Engineer: What surface does this nanobody cover? The target is a bacterial DUF488 domain-containing protein: MVINTKRWCDPNSPTDGWRILVCRYRPRGLPKKDETWDIWFRQLAPSRELHAKAYGKVTGIPIVWDKYCLQYFKEMNNKNSQNLIAFLAKVIESGENITLLCSSACTDENHCHRQLLKKMIEDKLSEAHRIKDPERFK

The starting nanobody is: EVQLVESGGGLVQPGGSLRLSCTASGMIFLFYLMGWYRQAPGNQRELAATIMFDGATRYADSVKGRFTISRDKNTVYLQMNSLKPEDTAVYYCHLLLLGRRRKNEEYWGQGTQVTVSS

Analyst: It covers a hydrophobic patch formed by target W18, I39, F41, F87 and V91, bordered by acidic E35, D38 and E96. All structures and outcomes here are computed rather than measured, reflecting how a model rates each variant's interface. Numbering is sequential along each chain, without an antibody scheme.

Engineer: Binder L98 grazes target W18 and I39, while R100, also in CDR3, rests against target G17, W18 and D38. How would L to F at position 98, with R to Y at 100, change the interaction?

Analyst: It is predicted to weaken it, leaving no reliable pose. This pair alone can't show which swap is responsible.

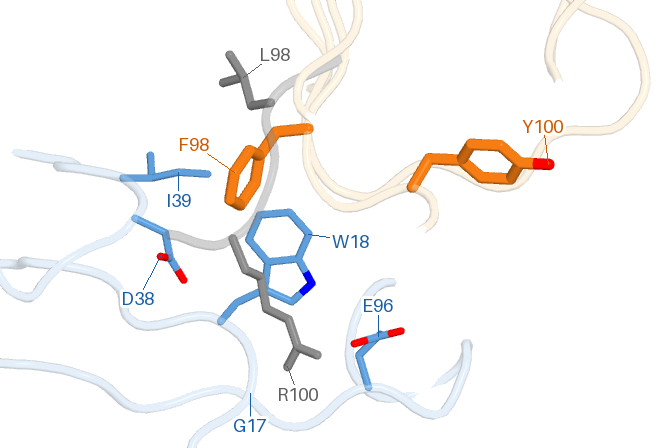
L to F at 98 and R to Y at 100, overlaid on the earlier pose near target W18, D38 and I39, with old side chains gray, new ones orange and target residues blue. Only one of the repeated predictions is pictured each time, with dashes for its possible hydrogen bonds; the text counts only contacts that most of the models share.

Engineer: Binder G99 brushes target W18 and D38. Would you expect G to V at position 99 to loosen the hold?

Analyst: Yes, the modelled hold loosens, and the binder's placement becomes uncertain. A branched side chain may restrict a bend that glycine allows in CDR3.

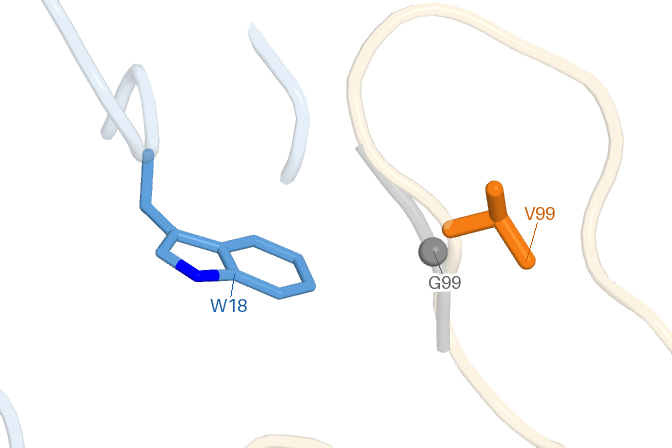
G to V at 99, beside target W18.

Engineer: Binder F29 in CDR1 has no consistent contact, and R102 in CDR3 forms a salt bridge with target E35. Is the variant with F to S at position 29 and R to Q at 102 worse at binding than the running best?

Analyst: No, it's predicted to be better, and both swaps carry forward. S29 skims target W18, and Q102 hydrogen-bonds to target E35. Binder L30 gains packing against target F87 and K90, and binder D54 against target N83. Losing the ring may let CDR1 settle closer, but neither swap can be credited alone.

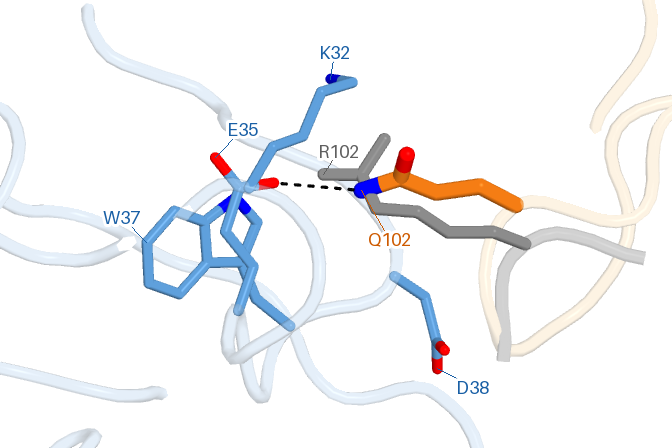
R to Q at 102, near target K32, E35, W37 and D38.

Engineer: Binder F31 in CDR1 nestles among target W18, I39, F87 and V91. Binder R100 keeps its packing and now has a salt bridge to target E96. How would F to M at position 31, with R to K at 100, change the interaction?

Analyst: The prediction is weaker binding, without a dependable pose. Hydrophobicity and charge are preserved, so the shape of the ring, the guanidinium group or both may matter.

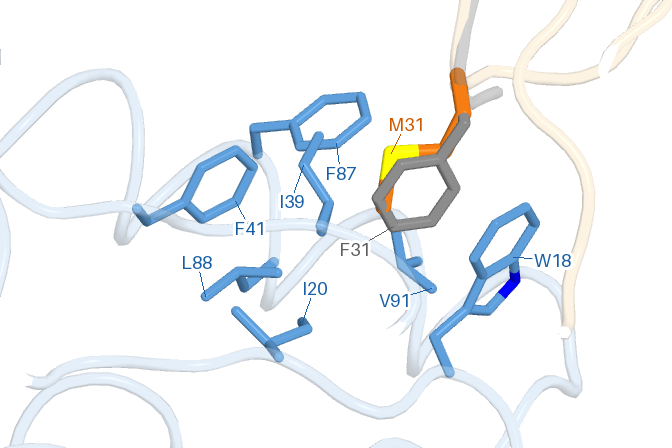
F to M at 31, among target W18, I39, F87 and V91.

Engineer: Binder F53 in CDR2 lies against target I39, F41 and F87. Would you expect V at position 53 to loosen the hold?

Analyst: No, the predicted hold is about unchanged, so F53 stays. Valine meets target L84 and F87. Binder D54 trades packing on target N83 for a hydrogen bond to Q43, while binder Q102 loses its bond to target E35. An aromatic ring seems dispensable here.

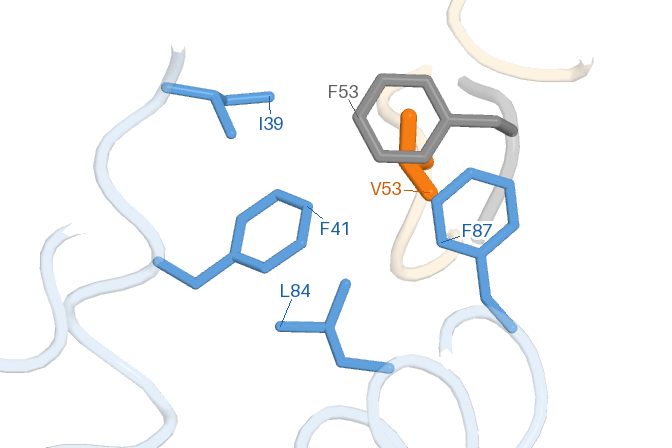
F to V at 53, near target I39, F41, L84 and F87.

Engineer: Back to binder F31, among target W18, I39, F87 and V91. Is the variant with F to L at position 31 worse than the running best?

Analyst: Yes, its computed binding is far worse, with no trustworthy placement. Leucine is hydrophobic but probably can't replace a flat ring among the target's aromatics.

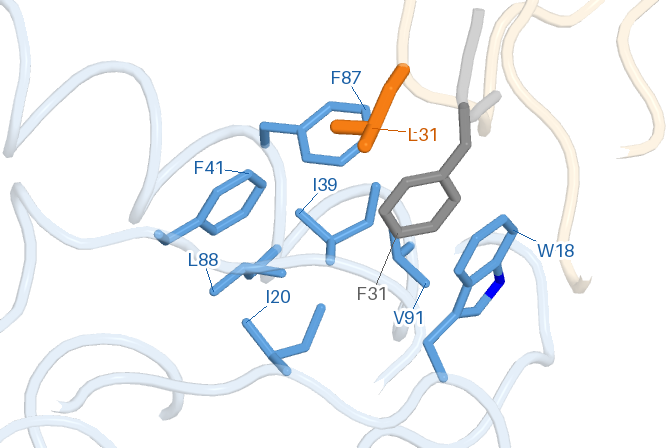
F to L at 31, among target W18, I39, F87 and V91.

Engineer: How would F to V at position 31, removing that same ring from the patch, change the interaction?

Analyst: It would greatly weaken it in the model, and no clear pose emerges. Valine is shorter still and likely leaves the patch unfilled.

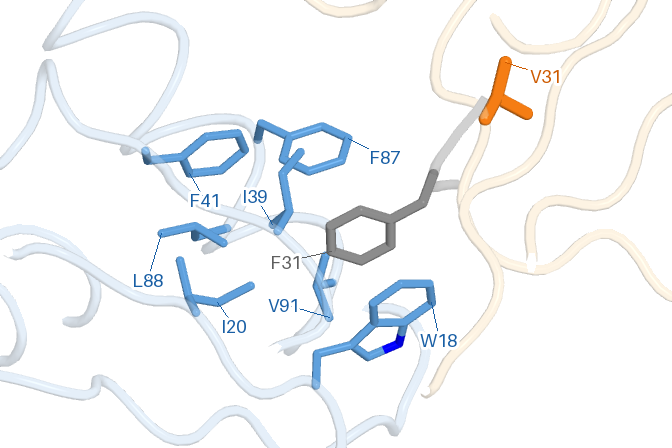
F to V at 31, among target W18, I39, F87 and V91.

Engineer: Binder L98 lightly contacts target W18 and I39. Would you expect L to F at position 98, alone, to loosen the hold?

Analyst: Yes, it's predicted to loosen even with binder R100 intact. The pose is uncertain, but there may be too little room for a ring.

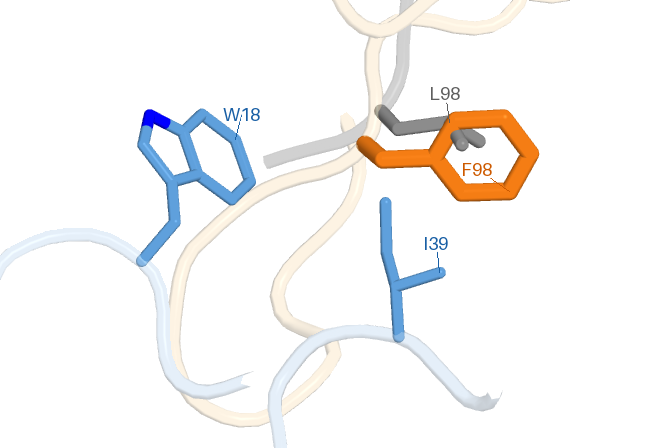
L to F at 98, beside target W18 and I39.

Engineer: Binder D54 in CDR2 leans on target N83 and L84. Is the variant with D to W at position 54 worse than the running best?

Analyst: No, their predicted binding is comparable, and D54 stays. Tryptophan keeps both contacts and hydrogen-bonds to target N80, while binder Q102 gains a bond to target K32. This edge appears to accept bulk, though the added contacts bring no clear benefit.

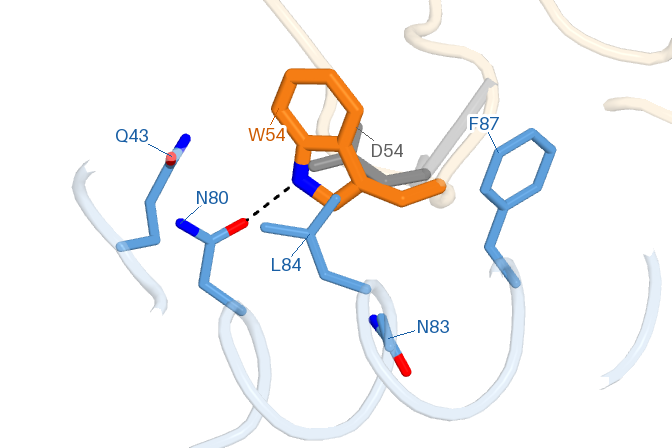
D to W at 54, near target N80, N83 and L84.

Engineer: Binder R101 in CDR3 hydrogen-bonds to target D38 through its backbone. How would R to G at position 101 change the interaction?

Analyst: It is predicted to strengthen it greatly, making this the running best. The backbone bond survives, binder Q102 gains a hydrogen bond to target K32, and binder D54 shifts its packing from target N83 to N80. Glycine may let the loop turn more comfortably while shedding an unneeded side chain.

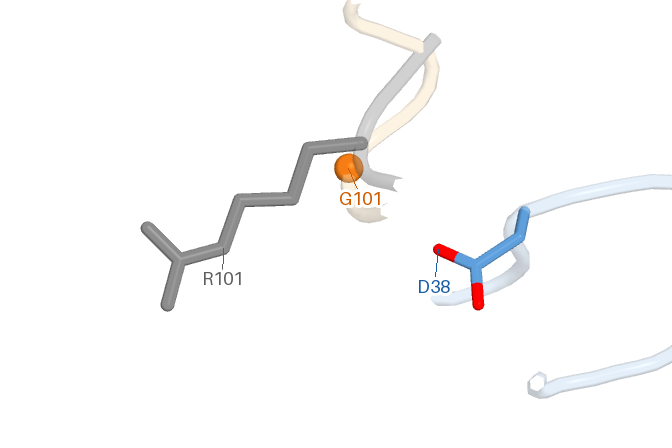
R to G at 101, beside target D38.

Engineer: Binder R100 now sits against target G17 and D38. Binder Q102 hydrogen-bonds to target K32, E35 and the W37 backbone, and touches D38. Would you expect R to E at position 100, with Q to W at 102, to loosen the hold?

Analyst: Yes, the modelled hold loosens sharply, and the binder adopts another pose. E100 has no lasting contact, while W102 lands on target A86, A89, K90, K124, A128 and I131. Repulsion from the acidic border and loss of glutamine's hydrogen bonds could both contribute.

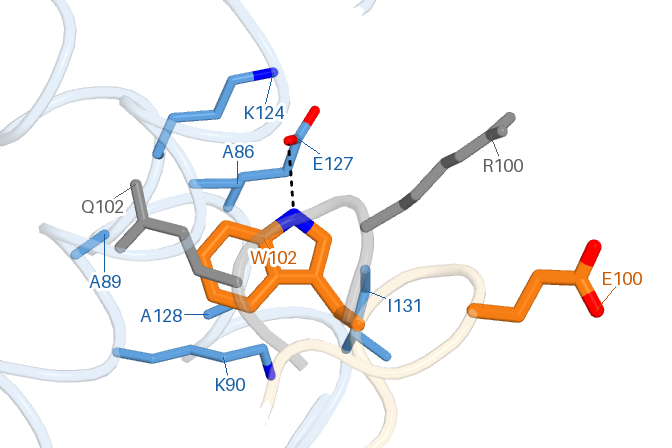
Q to W at 102 and R to E at 100, with the old binder overlaid on the new pose near target A86, K90, K124 and I131.

Engineer: Binder F53 still contacts target I39, F41 and F87. Is the variant with F to L at position 53 worse than the running best?

Analyst: No, it's predicted to bind better, and the swap is kept. Leucine retains target F41 and F87, while binder L98 loses its packing against target I39. The contacts don't explain the gain. Perhaps leucine fits more easily than a ring while reaching farther than valine.

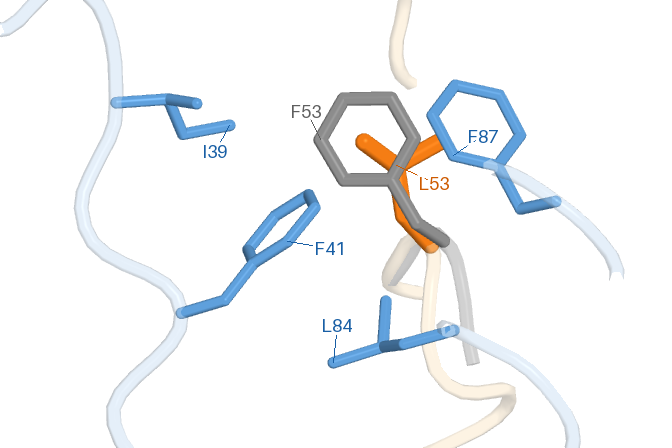
F to L at 53, near target I39, F41, L84 and F87.

Engineer: Binder F31 still occupies the hydrophobic patch. Binder D54 now touches target N80 and L84, and hydrogen-bonds to Q43 and, through its own backbone, N83. How would F to G at position 31, with D to G at 54, change the interaction?

Analyst: It would severely weaken the predicted binding, leaving the pose unresolved. Given the other swaps at 31, losing the ring could suffice, and the effect at 54 can't be separated.

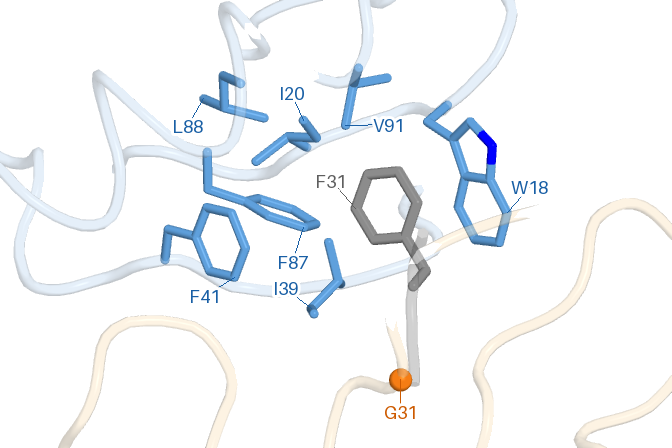
F to G at 31, overlaid on the earlier pose among target W18, I39, F87 and V91.

Engineer: Binder G99 only just reaches target W18 and D38. Would you expect G to I at position 99 to loosen the hold?

Analyst: Yes, the computed hold loosens. Isoleucine grazes target W18, against which binder L98 now packs, and binder R100 gains a hydrogen bond to the target G17 backbone. However, binder Q102 loses its bonds to target K32, E35 and W37. As with valine, branching probably reshapes the loop.

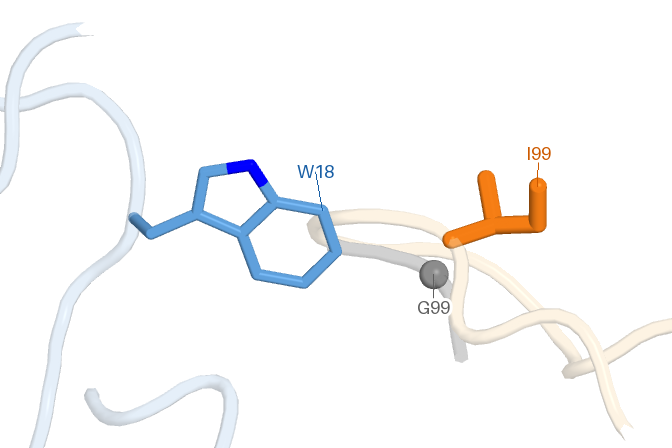
G to I at 99, beside target W18.

Engineer: Binder R100 lies along target G17, W18 and D38 and forms a salt bridge with E96. Is the variant with R to N at position 100 worse than the running best?

Analyst: Yes, it's predicted to be far worse, with no convincing pose. Short, neutral asparagine presumably supplies neither the extended packing nor the charge pairing.

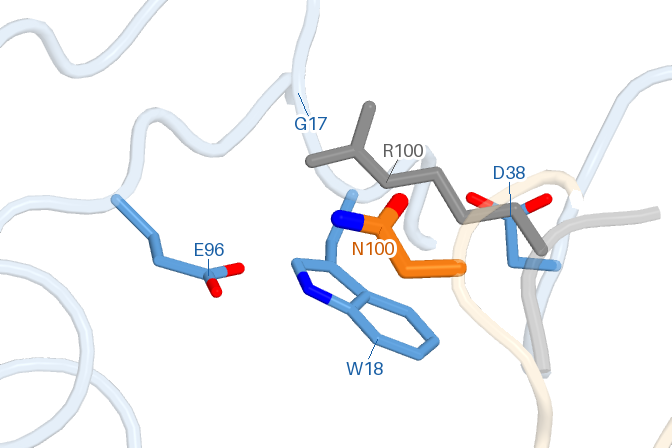
R to N at 100, overlaid on the earlier pose near target G17, W18, D38 and E96.

Engineer: Binder L30 in CDR1 presses against target F87, K90 and V91, and binder D54 engages target Q43, N80, N83 and L84. How would L to S at position 30, with D to R at 54, change the interaction?

Analyst: The modelled interaction is much weaker, and the pose changes. S30 finds no stable partner, while R54 forms a salt bridge with target D38. Lost helix packing, attraction to the acidic border or both may displace the binder.

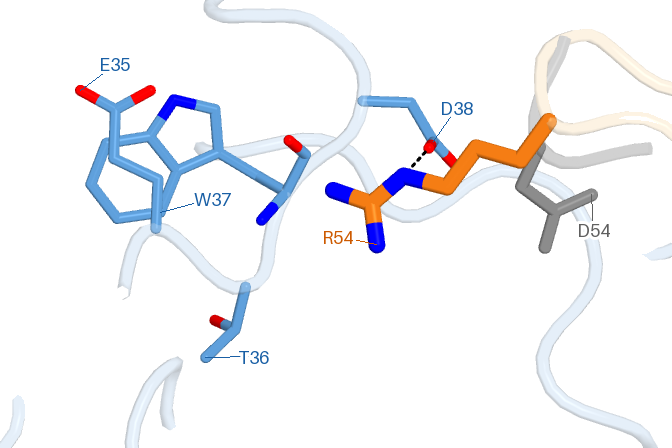
D to R at 54, with the old binder overlaid on the new pose near target E35, T36, W37 and D38.

Engineer: Which design is best overall?

Analyst: The one combining F to S at 29, F to L at 53, R to G at 101 and R to Q at 102. It has a confidently modelled interface and far better predicted binding than the start: EVQLVESGGGLVQPGGSLRLSCTASGMISLFYLMGWYRQAPGNQRELAATIMLDGATRYADSVKGRFTISRDKNTVYLQMNSLKPEDTAVYYCHLLLLGRGQKNEEYWGQGTQVTVSS

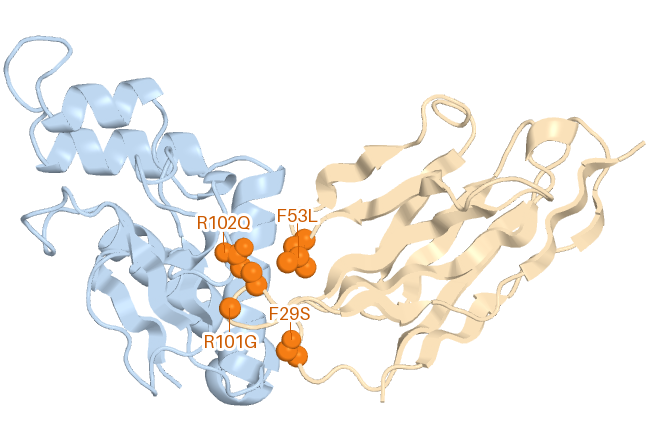
The final complex, with the target pale blue, the binder pale orange and side chains that differ from the start as orange spheres.

Engineer: What does this target want from a binder?

Analyst: The predictions favor phenylalanine at binder position 31 on the hydrophobic patch, flanked by leucines at 30 and 53, with arginine at 100 reaching target E96. They favor glycines at 99 and 101, probably helping glutamine at 102 hydrogen-bond to target K32, E35 and W37, though positions 30 and 102 never change alone. Position 54 accepts aspartate or tryptophan. They argue against aliphatic replacements at 31, phenylalanine at 98, branching at 99 and a short, neutral side chain at 100.